Nanobody substitutions against an Escherichia coli DUF551 protein

A tyrosine on a beta strand, offering both its ring and its backbone to a partner, is the most distinctive residue of this site on the Escherichia coli DUF551 domain-containing protein. Nearby lie valines, tryptophans, a proline-rich tail and a pair of aspartates. All structures and outcomes here came from computational prediction of the interface, and nothing was measured in a lab.

Target sequence, possibly a single domain: MPEFDGPTPVTPDGWISCSERMPNDAQWCVVNTEYGYYVQCWSEGQGWLGDDISIPKCDVINWMPLPEPPQG

Starting nanobody (VHH): QVQLVESGGGLVQAGGSLRLSCGASGTISSMLEVGWYRQASGKQRELVASIIIYFPPNYADSVKGRFTISRDNAKNTVYLQMNSLKPEDTAVYYCKALLYLGGDIYSYWGQGTQVTVSS

In silico complex, binder last:
């Protein structure tokens, strides 16, 4: 992953293992998979839910909270 | 509201190249994710390529090595460079942007641009 020059870290330290903890219900996240990165919402009853495509739980390696956009 | 307008589609022979453009009325650098989807006649729409802010691009397996997504923040434009085109790439291609605001996701779609690859 490229280094991020700003104050926000872009490192493995930002990733959270699903075995350590899951996000809150209805929390939007970026998930890491062998196929790439996806924006997903964690639903305690349904698993990962996407705006267009939903990633199966078994395909998610780890996750991180969705950062706020720079303007908001 | 974000308005998205695609261009660059058309008819091309197999093995050829096209570059799709997506112009946005909003600032693309502030969007959580920008990407390209396609829908062939009678098929479900599928993700082709996307960029989540601060992350490297995603590609569908069927286009890896042939397509490249990029964005030019100065021109507020997202591109899809399509090389080594195949007839199975024939579809309407849509630009999509995701805005994350107030804890919610809002999606905006362009009108679509037809890409036709003849054998």
């Amino acid at each position: 992953m490229p280094e991020f020059d700003g104050p926000t870290p872009v490192t493995p330290d930002g990733w959270i293992s699903c075995s350590e903890r899951m996000p809150n219900d209805a929390q939007w996240c970026v998930v890491n998979t062998e196929y790439g990165y996806y924006v997903q919402c964690w639903s305690e009853g349904q698993g990962w839910l996407g705006d267009d495509i939903s990633i199966p739980k078994c395909d998610v390696i780890n996750w991180m909270p969705l950062p706020e956009p720079p303007q908001g | 509201q974000v308005q998205l307008v695609e261009s660059g589609g058309g008819l091309v022979q197999a093995g050829g190249s096209l570059r799709l453009s997506c112009g946005a009325s909003g600032t693309i650098s502030s969007m959580l994710e920008v990407g390209w989807y396609r829908q062939a006649s009678g098929k479900q729409r599928e993700l082709v390529a996307s960029i989540i802010i601060y992350f490297p691009p995603n590609y569908a397996d069927s286009v890896k090595g042939r397509f490249t997504i990029s964005r030019d923040n100065a021109k507020n434009t997202v591109y899809l460079q399509m090389n080594s085109l195949k007839p199975e790439d024939t579809a309407v291609y849509y630009c999509k942007a995701l805005l994350y605001l107030g804890g919610d996701i809002y999606s905006y779609w362009g009108q679509g641009t037809q890409v036709t690859v003849s054998s």

Numbering runs sequentially along each chain, with no antibody scheme. Every substitution was in the binder, and each candidate was built on and compared with the working design, the best up to that point.

Candidate 1. Tyr59 to Trp, in CDR2, left predicted binding about the same. Neither ring made steady contact with the target, so the larger one presumably had nothing to work with. Tyr59 stayed.

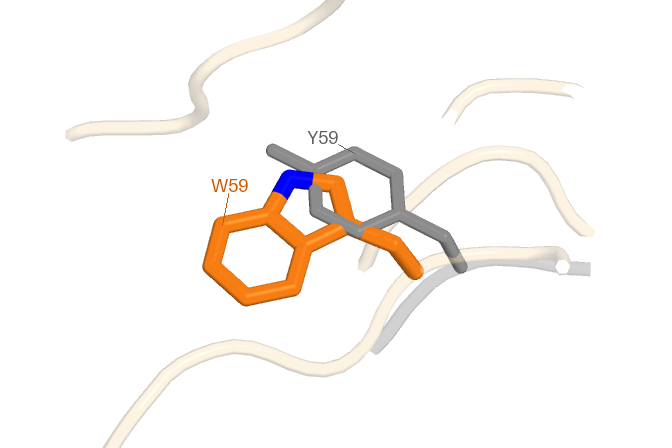
Binder Tyr59 to Trp, with the old side chain gray and the new one orange; target residues, blue in the close-ups, are too distant to be drawn here. Each close-up shows one of several predicted models, with close polar atoms joined by dashes; the text follows the consensus of the predictions, so the two can differ.

Candidate 2. With Ile105 to Met in CDR3, the nanobody was predicted to bind more tightly. Both side chains lay against target Trp28, so no new partner explained the gain. The longer, flexible methionine may have fitted the indole face better. Met105 joined the working design.

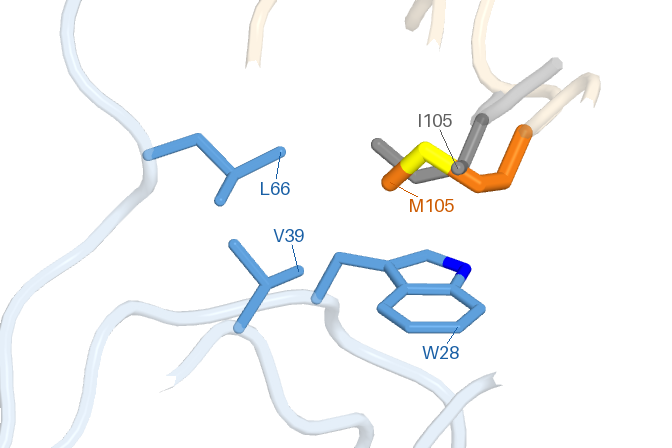
Binder Ile105 to Met, with target Trp28, Val39 and Leu66.

Candidate 3. Pro56 to Met and Pro57 to Ile in CDR2, plus Lys96 to His in CDR3, gave weaker predicted binding. Met56 still met target Tyr37, and position 57 still had no steady partner. His96 only grazed target Asp51, losing lysine's salt bridge, and CDR2 lost contact with target Trp15, Val30 and Pro70. Lost charge or a loosened loop could have been responsible. None was kept.

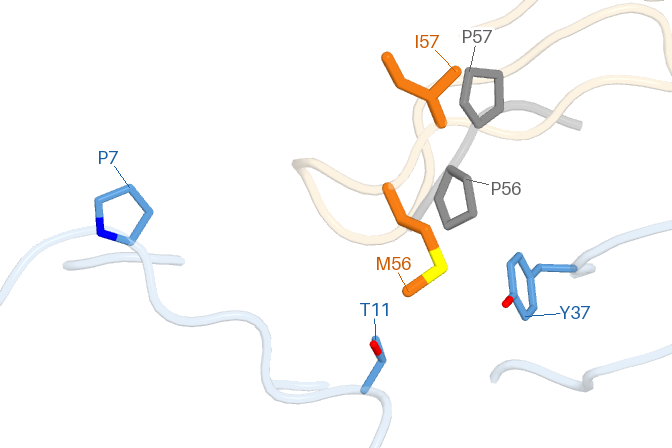
Binder Pro56 to Met and Pro57 to Ile, with target Pro7, Thr11 and Tyr37.

Candidate 4. Glu33 to Asp in CDR1, Tyr54 to Phe in CDR2 and Tyr100 to Leu in CDR3 were together predicted to bind more weakly. Asp33 settled against target Val39, and Phe54 added target Pro12 to its Pro67 contact. Leu100, however, lost the tyrosine's hold on target Trp28 and Leu66, while binder Leu32 left target Val39 and Leu66. The missing ring at 100 was a plausible but unisolated cause, and the set was dropped.

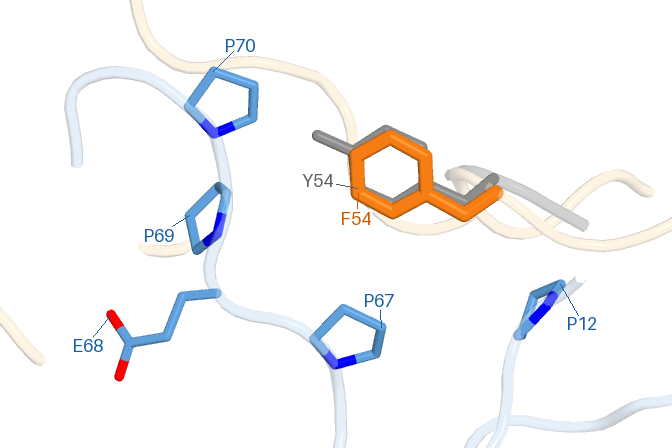
Binder Tyr54 to Phe, with target Pro12 and Pro67 through Pro70.

Candidate 5. Leu32 to Ile, in CDR1, made little difference to predicted binding. Leucine had touched target Val39, Leu66 and Pro67, whereas isoleucine kept only Leu66. Possibly in compensation, binder Ile53 reached target Pro69, and binder Tyr54 hydrogen-bonded to the target's Glu68 backbone. Leu32 remained.

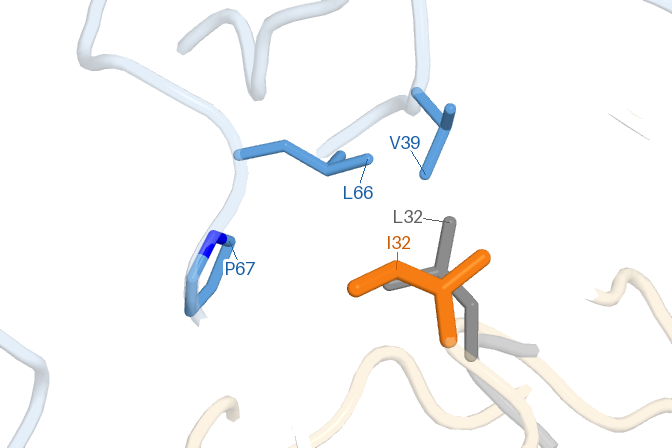
Binder Leu32 to Ile, with target Val39, Leu66 and Pro67.

Candidate 6. Asn58 to Thr, in CDR2, tightened predicted binding. In the working design, asparagine had rested on target Gly36. Threonine kept that contact, added target Tyr38 and hydrogen-bonded to the target's Tyr37 backbone. A short, branched residue with both a hydroxyl and a methyl seemed well suited to this strand, and Thr58 was carried forward.

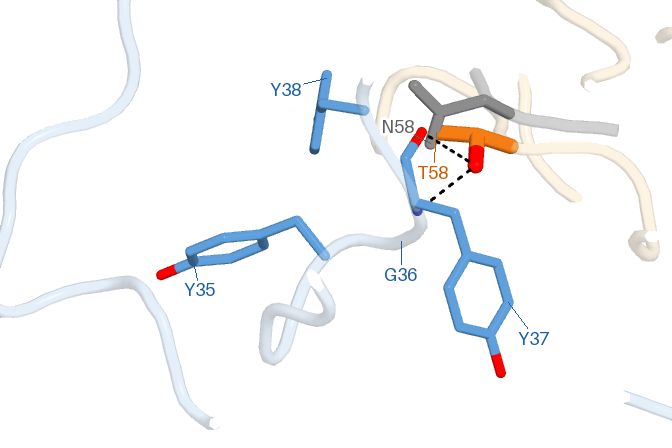
Binder Asn58 to Thr, with target Tyr35, Gly36, Tyr37 and Tyr38.

Candidate 7. Combining Ile53 to Tyr and Thr58 to Ser in CDR2 with Leu98 to Ile in CDR3 made predicted binding much weaker. Tyr53 added target Pro69 to its Pro67 and Pro70 contacts, but Ser58 lost the backbone hydrogen bond and the packing against target Tyr38. Ile98 left target Val39 and only brushed Asp51. Those losses probably outweighed the extra proline contact, and all three were discarded.

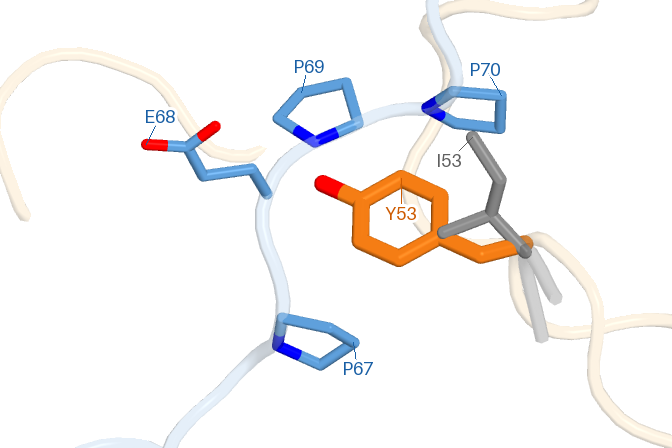
Binder Ile53 to Tyr, with target Pro67 through Pro70.

Candidate 8. Thr58 to Leu was predicted to bind far more weakly. Leucine retained target Tyr38 but lost Gly36 and the hydrogen bond to the Tyr37 backbone. Alongside the asparagine and serine results, this suggested that compact shape and polarity mattered together here. Thr58 stayed.

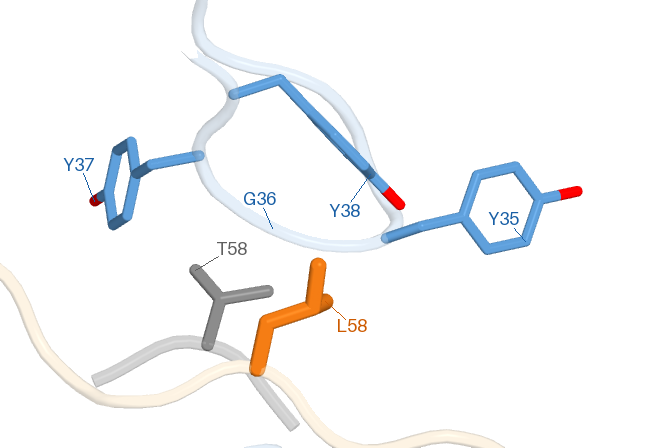
Binder Thr58 to Leu, with target Tyr35, Gly36, Tyr37 and Tyr38.

Candidate 9. Leu32 to Ile, now with Thr58 present, left predicted binding essentially unchanged. Isoleucine held target Leu66 and Pro67 but gave up Val39, while binder Ile53 again gained target Pro69. Either aliphatic shape appeared to serve, and the working design kept leucine.

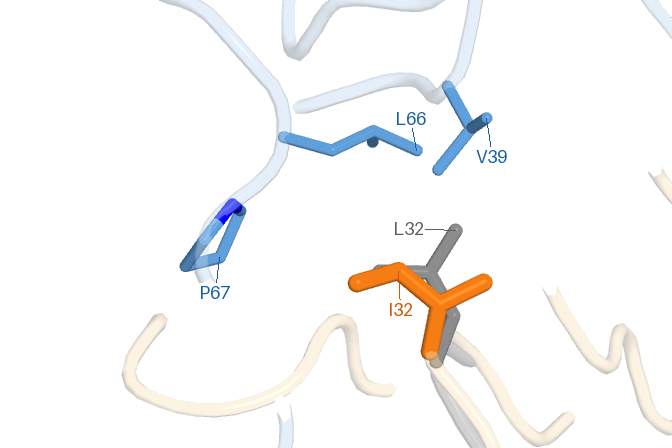
Binder Leu32 to Ile, with target Val39, Leu66 and Pro67.

Candidate 10. For Ile52 to Trp in CDR2, the prediction was much weaker binding. Isoleucine had nestled among target Val30, Tyr37, Tyr38 and Val39, whereas the tryptophan variant could not be placed reliably. The indole was probably too big for that space, and it was rejected.

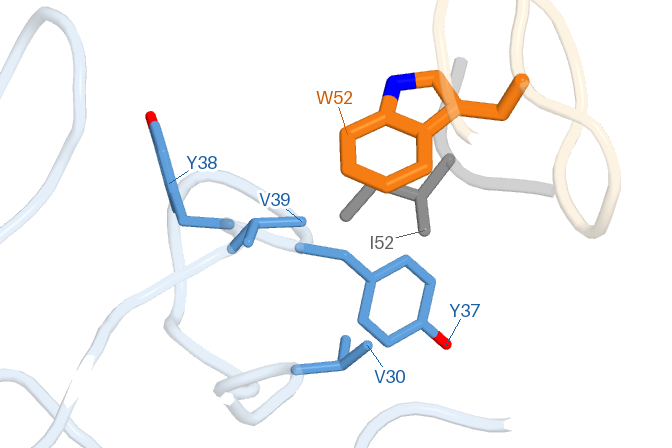
Binder Ile52 to Trp, with target Val30, Tyr37, Tyr38 and Val39.

Candidate 11. Glu33 to Leu, in CDR1, was predicted to bind about as well as the working design. Glutamate had leaned on target Val39, which leucine only skimmed. Neither the charge nor that contact seemed important, and Glu33 was retained.

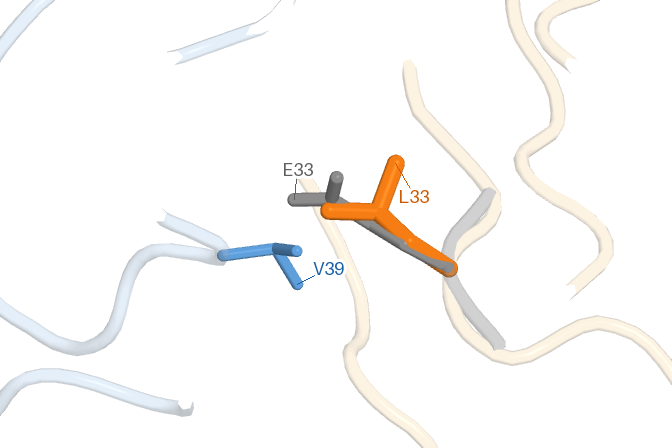
Binder Glu33 to Leu, with target Val39.

Candidate 12. Ile52 to Val weakened predicted binding. One carbon shorter, valine still reached target Val30 and Val39 but no longer Tyr37 or Tyr38, and binder Ile53 slipped off target Pro67. Valine apparently underfilled the space that tryptophan had overfilled, so Ile52 stayed.

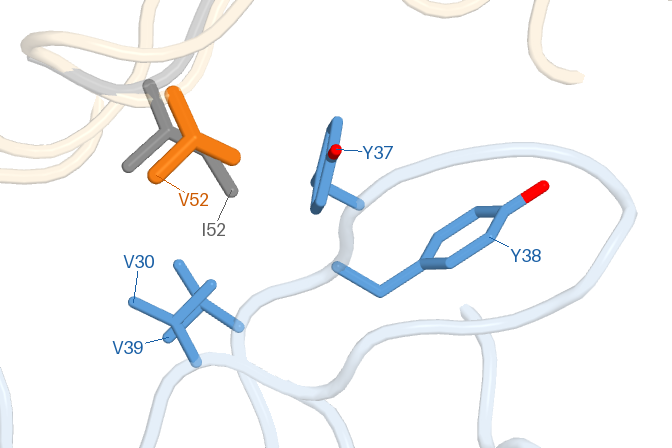
Binder Ile52 to Val, with target Val30, Tyr37, Tyr38 and Val39.

Candidate 13. After Lys96 to Glu in CDR3, the design was predicted to bind more weakly. Lysine had formed salt bridges with target Asp51 and Asp52, whereas glutamate put a negative charge beside Asp51. Trading attraction for repulsion was the likely cost, and Lys96 was kept.

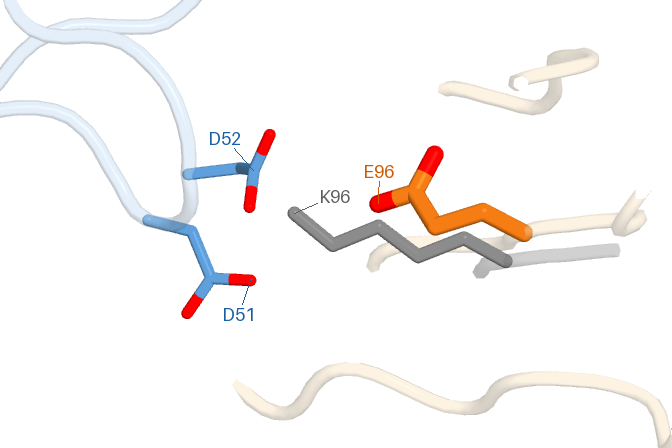
Binder Lys96 to Glu, with target Asp51 and Asp52.

Candidate 14. Ser29 to Asp in CDR1, Tyr54 to Asp in CDR2 and Ser107 to Ile in CDR3 sharply weakened predicted binding. The pose shifted: Asp29 lost serine's faint contact with target Pro70, Asp54 lost Pro67, and binder Ile53 left both prolines. Ile107 pressed against target Asp51, which binder Leu98 no longer touched. Carboxylates probably suited the largely nonpolar tail poorly, though no substitution was isolated. None was adopted.

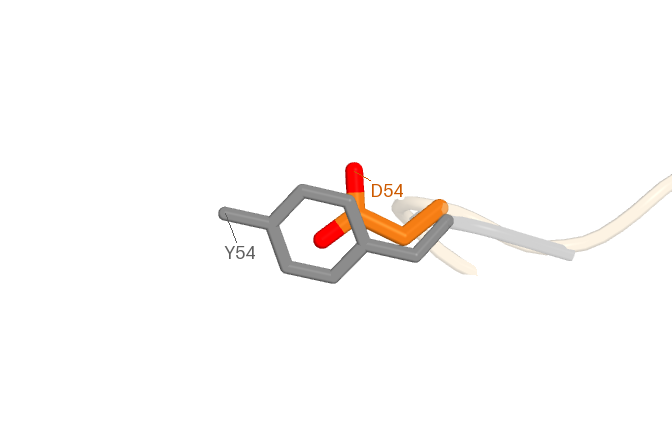
Binder Tyr54 to Asp, with the old binder laid onto the new pose and no target residue near enough to draw.

Candidate 15. Leu32 to Ile in CDR1, Phe55 to Leu in CDR2 and Asp104 to Thr in CDR3 were together predicted to bind more tightly. Ile32 again gave up target Val39. Leu55 kept target Trp15, Tyr37 and Met64 but lost Pro12 and Val30, and binder Ile53 traded target Pro70 for Pro69. Position 104 had no steady contact either way. These contacts did not explain the gain. Ile32 alone had been neutral, but the other two were never tried separately. All three entered the working design.

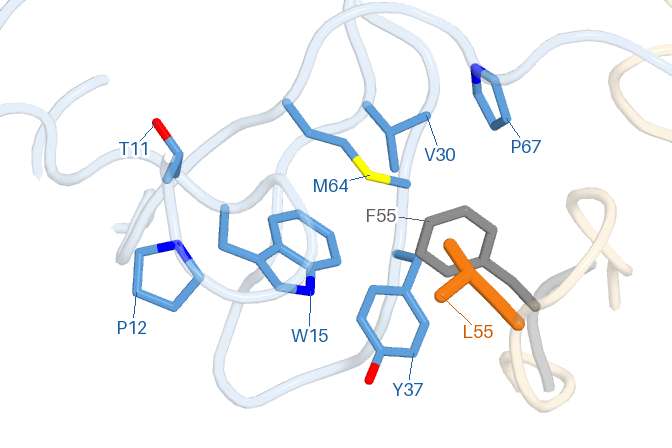
Binder Phe55 to Leu, with target residues including Trp15, Val30, Tyr37 and Met64.

Candidate 16. Ser50 to Tyr, in CDR2, was predicted to bind much more weakly. Serine had only grazed target Tyr37, while tyrosine hydrogen-bonded to its backbone and met the target's Ile53. Binder Lys96 also gained a salt bridge to target Asp52. Yet binder Glu33, Ile52 and Ile53 lost target Val39, Val30 and Pro67, respectively, suggesting that the ring wedged existing packing apart. Ser50 remained.

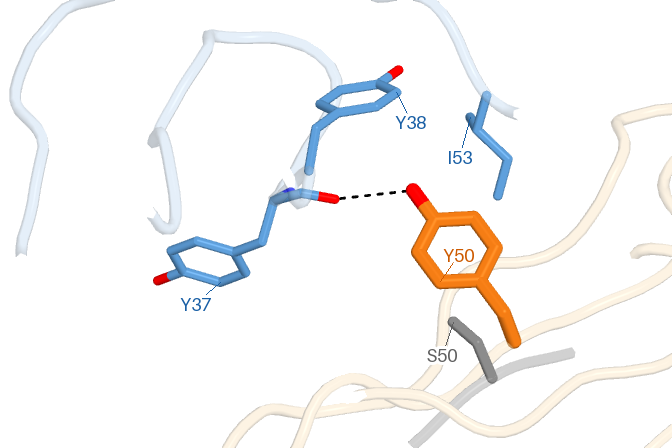
Binder Ser50 to Tyr, with target Tyr37, Tyr38 and Ile53.

Candidate 17. Tyr100 to Thr, in CDR3, gave weaker predicted binding. The ring had covered target Trp28 and Leu66, while threonine scarcely reached Leu66. Binder Met105 picked up that leucine and binder Leu47 met target Tyr38, but binder Leu98 lost target Asp51. As with leucine earlier, a smaller side chain seemed unable to span the patch, and Tyr100 stayed.

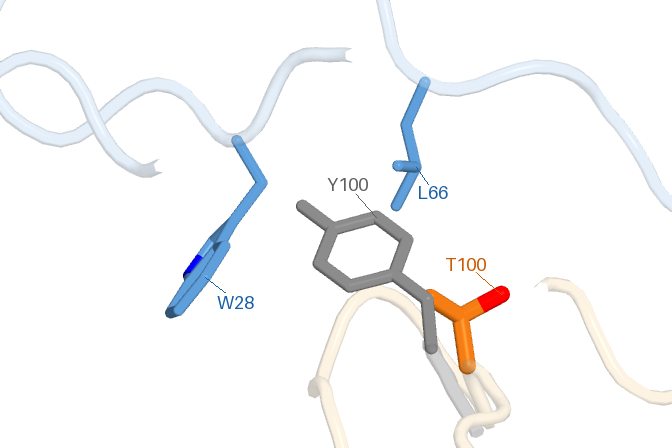
Binder Tyr100 to Thr, with target Trp28 and Leu66.

Candidate 18. Ser30 to Thr in CDR1, with Tyr54 to Phe and Leu55 to Pro in CDR2, produced far weaker predicted binding. No dependable pose emerged. Previously, Ser30 had brushed target Pro69, Tyr54 had engaged target Pro67, Pro70 and the Glu68 backbone, and Leu55 had met target Trp15, Tyr37 and Met64. A third consecutive proline may have distorted CDR2, but the causes could not be separated. The set was dropped.

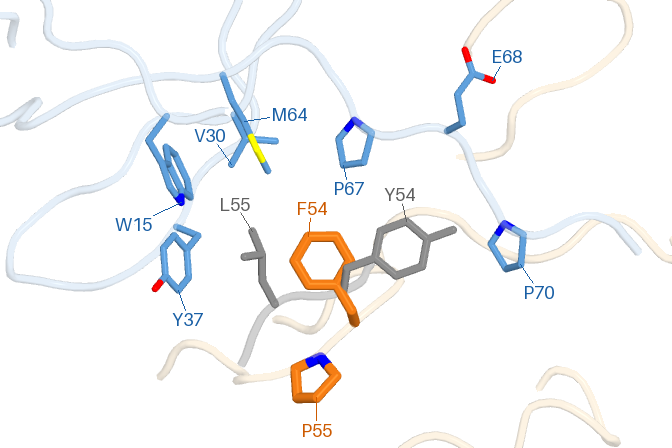
Binder Tyr54 to Phe and Leu55 to Pro, laid onto the earlier pose, with target residues including Trp15, Tyr37, Met64 and Pro67.

Candidate 19. Glu33 to Tyr in CDR1, with Leu98 to Phe and Met105 to Trp in CDR3, was predicted to bind much more weakly. The original side chains had lain against target Val39, Asp51 and Trp28, but the variant had no trustworthy placement. Three added aromatics may have crowded the interface, and none was kept.

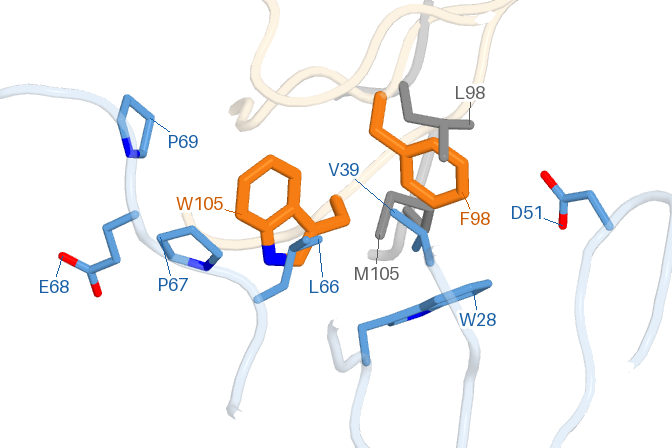
Binder Met105 to Trp and Leu98 to Phe, with target residues including Trp28, Val39, Asp51 and Leu66.

The best design overall was candidate 15, carrying Ile32, Leu55, Thr58, Thr104 and Met105. It was predicted to bind far more tightly than the start, with moderate confidence in the modelled interface.

Final sequence: QVQLVESGGGLVQAGGSLRLSCGASGTISSMIEVGWYRQASGKQRELVASIIIYLPPTYADSVKGRFTISRDNAKNTVYLQMNSLKPEDTAVYYCKALLYLGGTMYSYWGQGTQVTVSS

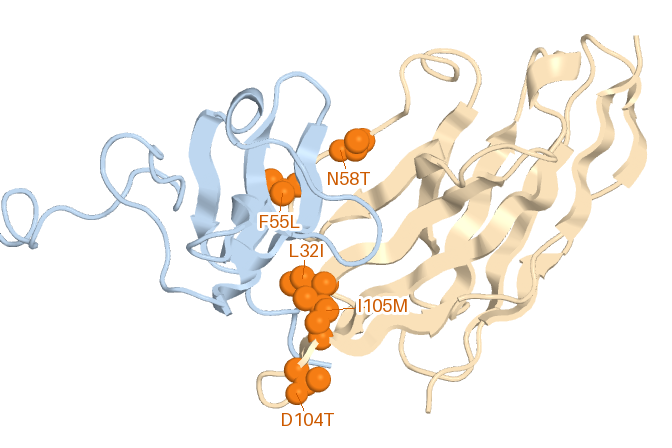
The whole final complex, with the target pale blue, the binder pale orange and side chains differing from the start as orange spheres.

For this target, the predictions favored a closely fitted CDR2: binder Ile52 amid target Val30, Tyr37, Tyr38 and Val39, and binder Thr58 hydrogen-bonding to the target's Tyr37 backbone. Binder Leu55 suited the target's Trp15 and Met64 patch, and binder Ile53 and Tyr54 covered the proline-rich tail, though these were never varied alone. In CDR3, the predictions favored an aromatic at 100 and methionine at 105 against target Trp28, and a positive charge at 96 facing target Asp51, with binder Leu98 alongside. Binder positions 32, 33 and 59 tolerated the single changes tried. The predictions argued against bulk at binder positions 50, 52 and 58, smaller side chains at 52 and 100, and a negative charge facing the target's aspartates.